Biochemist: The target is a response regulator receiver domain-containing protein from Tepidamorphaceae: MFHVVEDDAAVADALVLMLREFDHEVRSYPDAEEFLREARLAGSDTVIVDLALPGMGGGELVRFLETIADPPRVVVISGEPQGELDRHLEGLPKLPVIRKPVDVEDLRRLF

The starting antibody Fv has a heavy chain (HC) and a light chain (LC), each numbered sequentially: VH: QVQLQQPGAEVVKPGASVRLSCKASGYTDTRDVVNWVKQRPGQGLEWIGNINLNRGSTNHNEKFKSKATLTADTSSSTAYMQLSSLTSDDSAVYYCARPLQFLDFFAYWGQGTTLTVSS VL: DVQMTQSPASLSVSVGETVTITCRASENAPGNVAWYQQKQGKSPQLLVYASLVLEAGVPSRFSGSGSGTQYSLKINSLQSEDFGSYYCQHAKKGRTTFGSGTKLEIK

This is the structural model for those sequences.
């Protein structure tokens, strides 16, 4: 199952539609707090995180998910310049990164 | 509804061993972990360790590795903690607790078992 | 394991006041902190998790905050039912450490 944490509804809807086109189950959340409250996460799941989130930042959510007992697969999406992206991910293991705008080929590589 | 059932009290002699139980019921997901927490009278909370009811894997606070042995019976959804070589320092309330979904934060607590180690 | 330094150890306050309880983690703890309330003779109760998310049924006068190594629980407009003990928790990779606790007393 895929979980999409993205505050831009148009981006979230596009990701949900693309992932469903590949026959994946997917749920979206507008921020990290709703994801943490509502998600039923298994270790086999994938979480797609936008770095530019309101409230708890996407970088903070990514760092937190790495520290839970059964970490999911994490994929980062970002429209930020490479320098900002590198700062958000400093000290983390190498993660898949998809640059905005997201296209179908970027998602296909996750399968 | 998630519930954790513990016996209310146990009285034992110094030098003996005791096995405390925690029966889990209600909704469970793939992360079926029971945590054990010690609280001496008037003192704070100390994490002892945990056990995965399905996998049997454990984590221990180093302080309690030789004192506490954690086991589980998957068929009855029951976690056990055996405390060995009991002394008066082991007199405490022992809680079992379960985490909130995929997190490591304890949303569900048993009522606690009061262990008294007395001559 | 991570150590949690909780302060103050006790606090004597009046109903209606605002209180702040703090915990310092021995390493950066992004999202790894929770807060518990324990009333005398009762099991602990989860208030705030992942540093800032309120557990269901917890009044909005409770809030969590922090980043890096410094984390706080704030209680606005204290009510008589809020007296008791408070504990922070650090959790990482299934391992837990509690802070030493804060006893919140009337007056």
């Amino acid at each position: 199952m895929f979980h999409v944490v993205e505050d831009d509804a148009a981006v979230a809807d596009a990701l949900v539609l693309m992932l469903r086109e590949f026959d994946h189950e997917v749920r979206s959340y507008p921020d990290a707090e709703e994801f943490l409250r509502e998600a039923r996460l298994a270790g086999s799941d994938t979480v797609i995180v936008d770095l530019a989130l309101p409230g708890m930042g996407g970088g903070e959510l990514v760092r937190f998910l790495e520290t839970i007992a059964d970490p999911p697969r994490v994929v980062v999406i970002s429209g930020e310049p490479q320098g900002e992206l590198d700062r958000h991910l400093e000290g983390l293991p190498k993660l898949p990164v998809i640059r905005k705008p997201v296209d179908v080929e970027d998602l296909r590589r996750l399968f | 509804q998630v519930q954790l059932q513990q016996p209310g009290a146990e009285v034992v002699k110094p030098g003996a061993s005791v096995r405390l139980s925690c029966k889990a019921s209600g909704y469970t997901d793939t992360r079926d972990v029971v945590n054990w927490v010690k609280q001496r009278p008037g003192q704070g909370l100390e994490w002892i360790g945990n056990i995965n009811l399905n996998r049997g894997s454990t984590n221990h606070n180093e302080k309690f590795k030789s004192k506490a042995t954690l086991t589980a019976d998957t068929s009855s959804s029951t976690a056990y903690m055996q405390l060995s070589s009991l002394t008066s320092d082991d007199s405490a309330v022992y809680y079992c607790a379960r985490p909130l979904q995929f997190l490591d934060f304890f949303a569900y607590w048993g009522q606690g078992t009061t262990l008294t180690v007395s001559s | 394991d991570v150590q949690m330094t909780q302060s103050p150890a006790s606090l004597s306050v009046s109903v209606g006041e605002t209180v702040t309880i703090t915990c310092r983690a021995s390493e950066n703890a992004p999202g790894n902190v929770a807060w518990y309330q324990q009333k005398q003779g009762k099991s602990p109760q989860l208030l705030v998790y992942a540093s800032l998310v309120l557990e269901a049924g917890v009044p909005s006068r409770f809030s969590g905050s922090g980043s890096g190594t410094q984390y706080s629980l704030k209680i606005n407009s204290l009510q008589s039912e809020d007296f008791g003990s408070y504990y922070c928790q650090h959790a990482k990779k299934g391992r837990t450490t509690f802070g030493s606790g804060t006893k919140l007393e009337i007056k």

Structural biologist: The structures and effects on binding are all computed rather than measured, so they may be mistaken.

Biochemist: The first trial changes LC L to N at position 52 and K to I at position 92. What happens?

Structural biologist: The pair is predicted to diminish binding. LC L52, in CDR-L2, rests against target E33 and M56, whereas asparagine only grazes M56, suggesting a loss of useful nonpolar surface. LC I92 meets target T67 as the lysine does. The starting design remains the baseline.

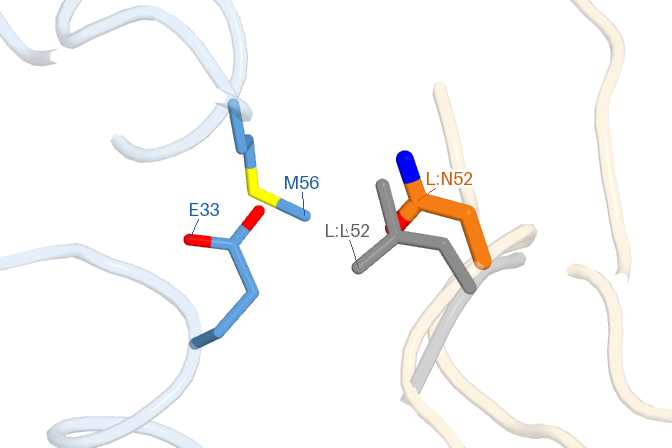
LC L to N at position 52 beside target E33 and M56, with the old side chain gray, the new one orange and target residues blue. Here and below, any dashes link polar atoms that lie close in one sampled model; the text counts only contacts that most of the models share.

Biochemist: What about HC D to G at position 104, with LC P to I at position 30, Y to R at position 49 and K to R at position 93?

Structural biologist: That variant is expected to be a much weaker binder and is dropped. It has no reliable placement on the target. In the baseline, LC K93 in CDR-L3 hydrogen-bonds to the backbone of target E66 and T67, so disturbing it is one possible cause.

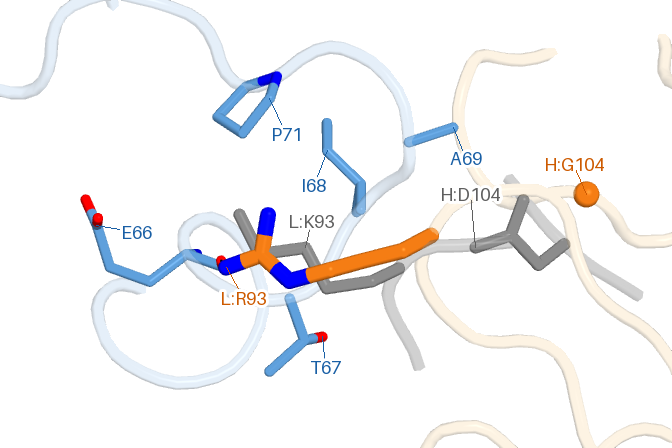
LC K to R at position 93 and HC D to G at position 104, with target E66, T67, I68 and A69.

Biochemist: And HC D to E at position 104, with LC P to H at position 30, A to S at position 91 and K to H at position 92?

Structural biologist: Together they are predicted to boost binding, and this becomes the baseline. HC D104, in CDR-H3, hardly reaches target I68 and A69. Glutamate, a carbon longer, lies against both and hydrogen-bonds to the A69 backbone. LC H30 keeps proline's contact with target R63 and adds T67, while LC H92 loosens from T67 and LC S91 makes no lasting contact. Better reach may explain the gain, though no change is isolated.

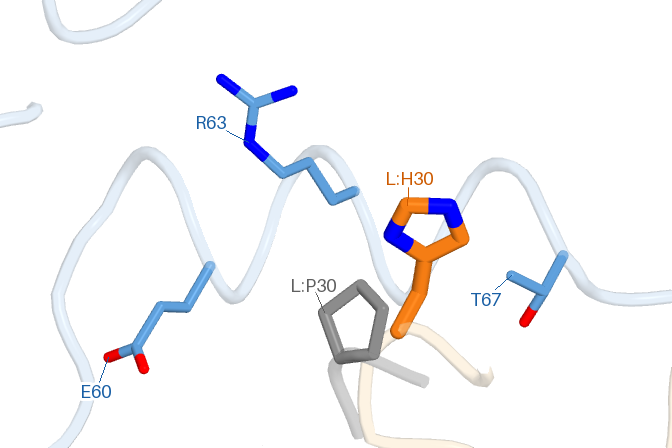
LC P to H at position 30, with target E60, R63 and T67.

Biochemist: Next come HC R to W at position 31 and F to L at position 102, plus LC A to T at position 29 and K to M at position 93.

Structural biologist: By the model, this is far less likely to bind, and no dependable complex emerges. The baseline, which stays, sets HC F102 against target F35, A39 and L41. Leucine may fill that hydrophobic patch less well, and methionine lacks the hydrogen-bonding amine of LC K93.

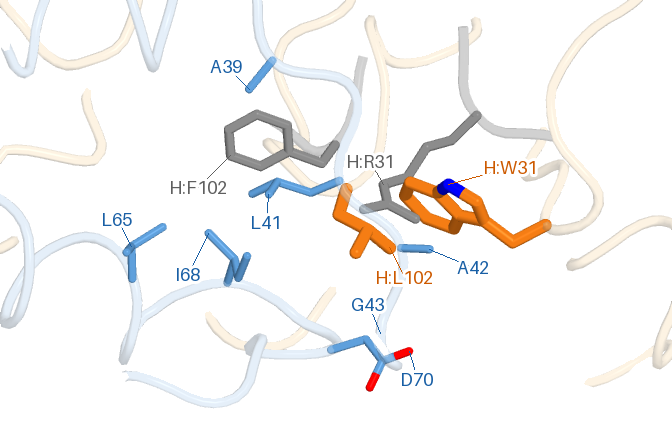
HC F to L at position 102 and R to W at position 31, with target A39, L41, I68 and D70.

Biochemist: How about HC Y to R at position 27, with LC G to P at position 31 and H to V at position 92?

Structural biologist: These are predicted to diminish binding sharply and are discarded. HC Y27 has no stable contact in the baseline, but arginine there brings positive charge near target R40, probably repelling it. LC P31 gains contact with target M56 and F64, while neighboring LC H30 trades its packing against R63 and T67 for a hydrogen bond to E60.

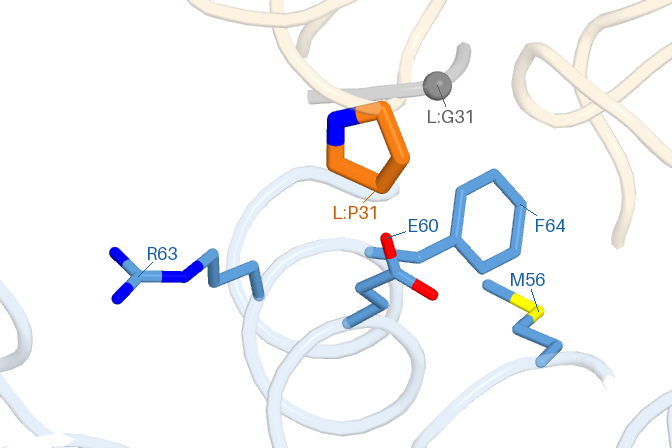
LC G to P at position 31, with target M56, E60, R63 and F64.

Biochemist: What follows from HC Y to Q at position 27, with LC N to L at position 32 and L to Y at position 52?

Structural biologist: A much weaker binder is expected, so the baseline holds. LC N32 touches target F64 and hydrogen-bonds to T67, a bond leucine's side chain cannot make. That may matter, but the variant's placement is too uncertain to show new contacts.

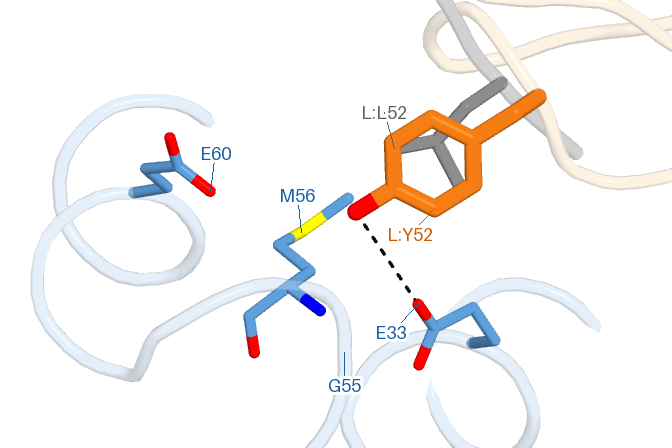
LC L to Y at position 52, with target E33, G55, M56 and E60.

Biochemist: And HC Q to K at position 101 with LC G to L at position 94?

Structural biologist: This design is more likely to bind, by the model, and both changes enter the baseline. HC Q101 leans on target R40, whereas lysine hydrogen-bonds to the backbone of L36 and R37. These lie near a helix end, where exposed carbonyls generally welcome positive charge. LC L94 covers target A69, which glycine scarcely reaches. Elsewhere, HC D29 settles against target R40 and HC R31 bonds to the A69 backbone.

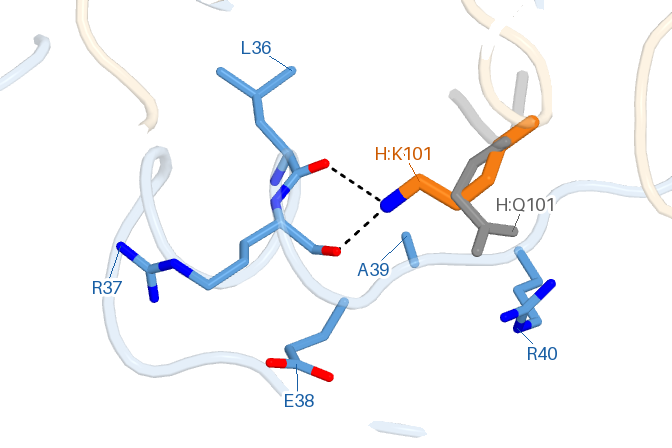
HC Q to K at position 101, with target L36, R37 and R40.

Biochemist: What of HC D to T at position 29, with LC H to L at position 30 and L to N at position 52?

Structural biologist: The set is predicted to diminish binding greatly and is left behind, with no trustworthy bound structure. Threonine cannot keep the salt bridge from HC D29 to target R40. The LC changes also replace residues lying against target R63, T67, E33 and M56, so several losses may add up.

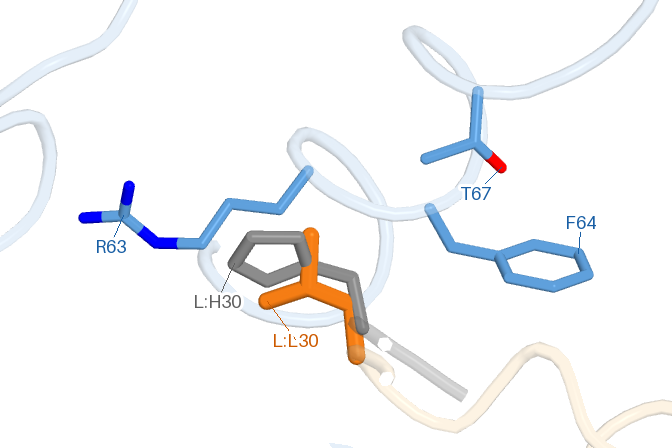
LC H to L at position 30, with target R63, F64 and T67.

Biochemist: Then HC K to R at position 101, with LC N to S at position 32 and L to I at position 52?

Structural biologist: This is expected to be a stronger binder and becomes the baseline. HC R101 keeps the backbone bonds to target L36 and R37, adds A39 and lies along R37. Its broad guanidinium group plausibly suits that cluster of carbonyls, although the LC changes may contribute. LC S32 still touches target F64 and T67 without asparagine's hydrogen bond, so that bond appears dispensable. LC I52 preserves the contacts with target E33 and M56.

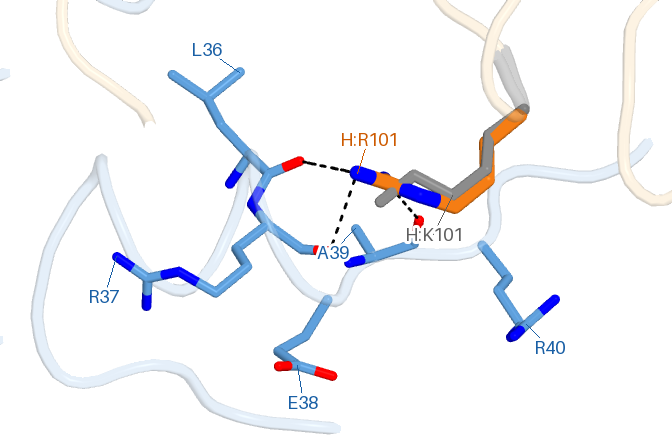
HC K to R at position 101, with target L36, R37 and A39.

Biochemist: How do HC F to I at position 105 and LC V to Y at position 53 fare?

Structural biologist: By the model, the variant is much less likely to bind, and neither change is kept. HC F105 presses against target F64, and isoleucine loses that contact. LC V53 meets target L36 and R37; tyrosine meets E33, L36 and M56 and bonds to the M56 backbone, while LC I52 loses E33. The missing aromatic contact may outweigh the additions.

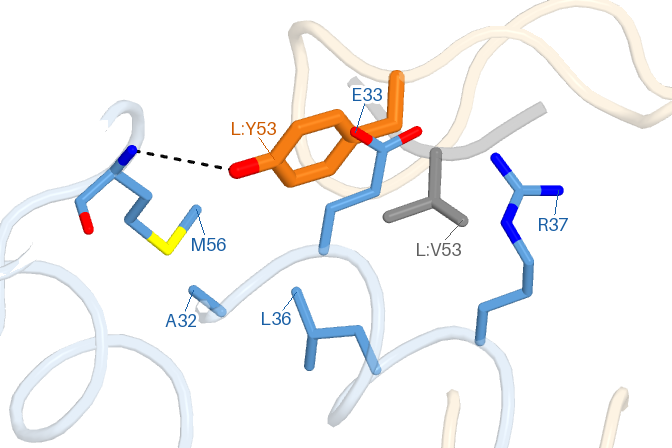
LC V to Y at position 53, with target E33, L36, R37 and M56.

Biochemist: Consider HC F to G at position 102 and E to F at position 104, with LC I to R at position 52.

Structural biologist: They are predicted to diminish binding severely, leaving the baseline in place. HC F102 nestles among target F35, A39, L41 and I68, while glycine only brushes I68. HC F104 loses glutamate's hold on target I68 and A69, and the HC D29 salt bridge disappears. LC R52 forms a salt bridge with target E33, apparently too little compensation.

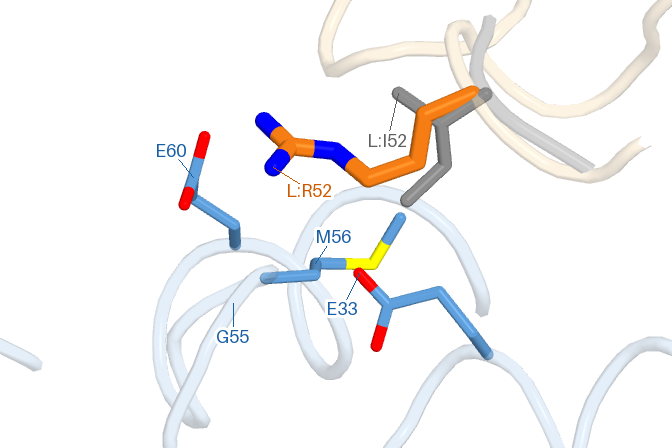
LC I to R at position 52, with target E33 and M56.

Biochemist: What about HC Y to N at position 27, with LC G to V at position 31, V to D at position 53 and K to M at position 93?

Structural biologist: This is expected to be a far weaker binder and is set aside. Its position on the target is unresolved, so explanations are tentative. LC D53 puts a charge where valine touches target L36 and R37, and LC M93 removes an amine that probably bonds to the backbone of target E66 and I68.

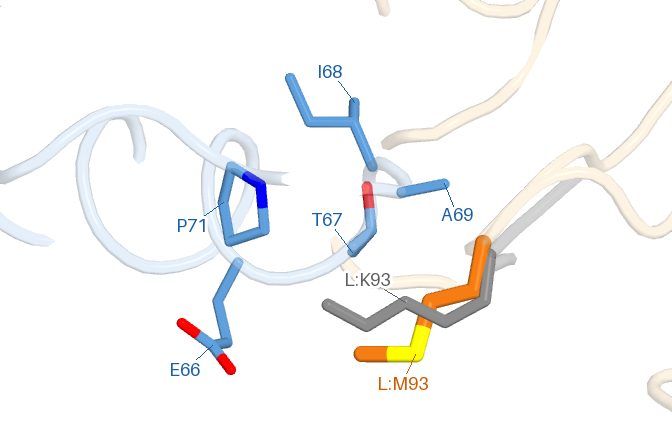
LC K to M at position 93, overlaid on the baseline's pose, with target E66, T67 and I68.

Biochemist: And HC F to M at position 102, with LC Y to F at position 49 and I to Y at position 52?

Structural biologist: The model makes this less likely to bind, so the baseline stands. Of the target patch under HC F102, methionine retains only L41, suggesting that a flexible chain cannot replace the ring. LC Y52 adds a bond to the backbone of target E33, the framework residue LC F49 stays peripheral, and HC R101 ends up near the like-charged target R40.

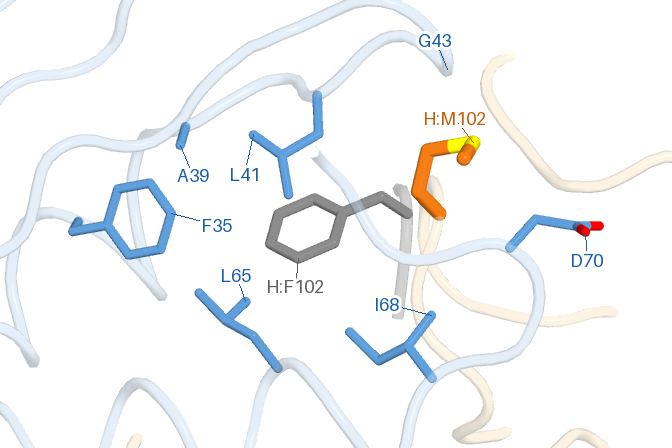
HC F to M at position 102, with target F35, A39, L41 and I68.

Biochemist: Next are HC D to T at position 29 and R to Y at position 101, with LC S to G at position 32 and S to T at position 91.

Structural biologist: A weaker binder is expected, and none of these carries forward. HC T29 loses the salt bridge to target R40. HC Y101 hydrogen-bonds to R40 but gives up arginine's bonds to the target backbone, probably a poor exchange. LC G32 also loses most of serine's contact with target F64 and T67.

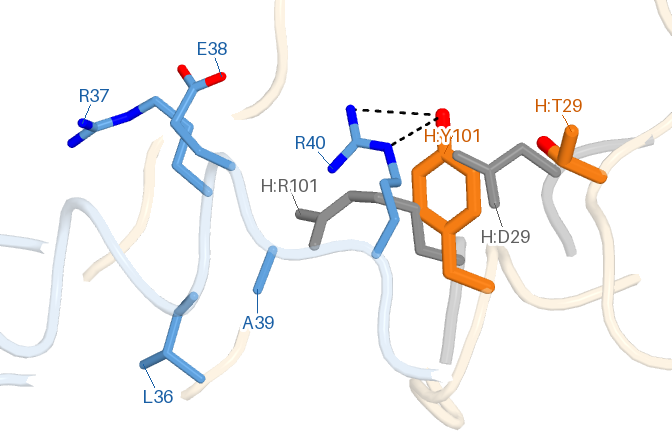
HC R to Y at position 101 and D to T at position 29, with target L36, R37, A39 and R40.

Biochemist: What happens with HC F to M at position 102, plus LC S to R at position 32 and K to H at position 93?

Structural biologist: Binding is far less likely, by the model, and the baseline is unchanged. There is no credible complex to inspect. Arginine may crowd the spot where LC S32 meets target F64 and T67, while the other changes put the hydrophobic patch and the backbone bonds at risk.

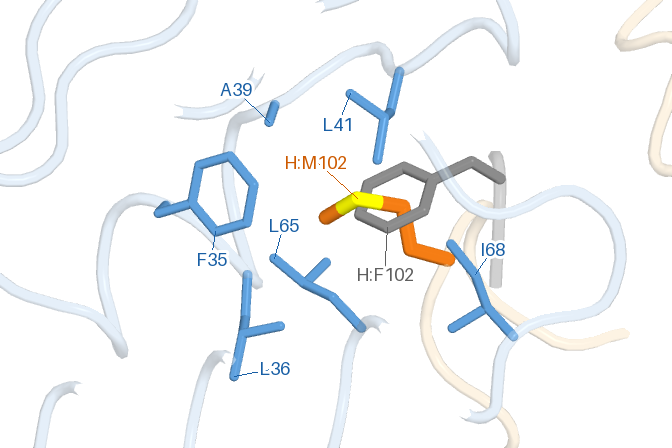
HC F to M at position 102, with target F35, L36, L41 and I68.

Biochemist: And HC L to M at position 103 with LC V to I at position 53?

Structural biologist: Predicted binding is about the same, so the baseline is retained. HC M103 touches target L36 where leucine touches F64, and LC I53 adds target E33 to valine's contacts. HC F102 loses target F35 and LC H30 loses T67, so gains and losses may cancel.

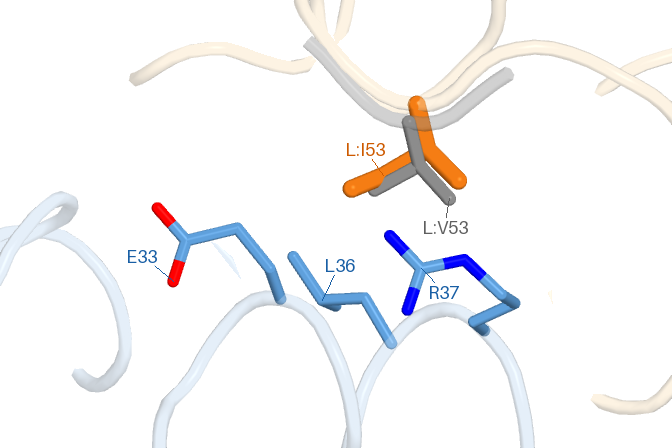
LC V to I at position 53, with target E33, L36 and R37.

Biochemist: Which design is best overall?

Structural biologist: The one that accumulates the changes from the third, seventh and ninth trials, which is expected to be a much stronger binder than the start: VH: QVQLQQPGAEVVKPGASVRLSCKASGYTDTRDVVNWVKQRPGQGLEWIGNINLNRGSTNHNEKFKSKATLTADTSSSTAYMQLSSLTSDDSAVYYCARPLRFLEFFAYWGQGTTLTVSS VL: DVQMTQSPASLSVSVGETVTITCRASENAHGSVAWYQQKQGKSPQLLVYASIVLEAGVPSRFSGSGSGTQYSLKINSLQSEDFGSYYCQHSHKLRTTFGSGTKLEIK

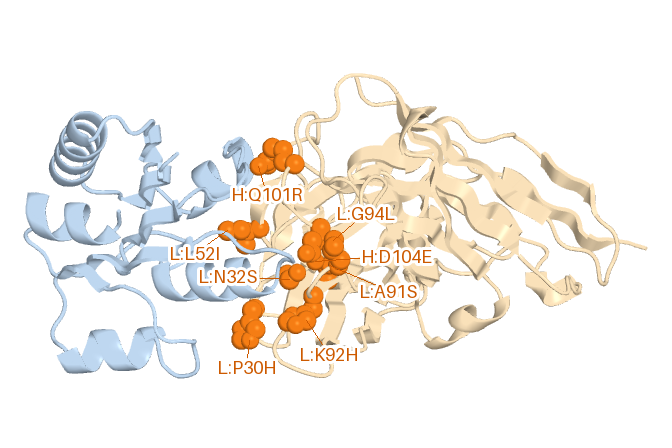
The whole final complex, with the target pale blue, the binder pale orange and side chains that differ from the start as orange spheres.

Biochemist: What does this target want from a binder?

Structural biologist: The predictions favor phenylalanines in CDR-H3, with HC F102 against target F35, A39, L41 and I68, and HC F105 against F64. They also favor hydrogen bonds to the target backbone, from HC R101 near L36, R37 and A39, HC E104 at A69, and LC K93 along E66 to I68. Around these, they prefer acidic HC D29 opposite target R40, LC H30 and a small polar residue at LC 32 near target T67, and aliphatic side chains at LC 52, 53 and 94.

They disfavor removing either phenylalanine, replacing LC K93 or adding positive charge at HC 27 beside target R40. Since every trial combines changes, each single-position preference remains an inference.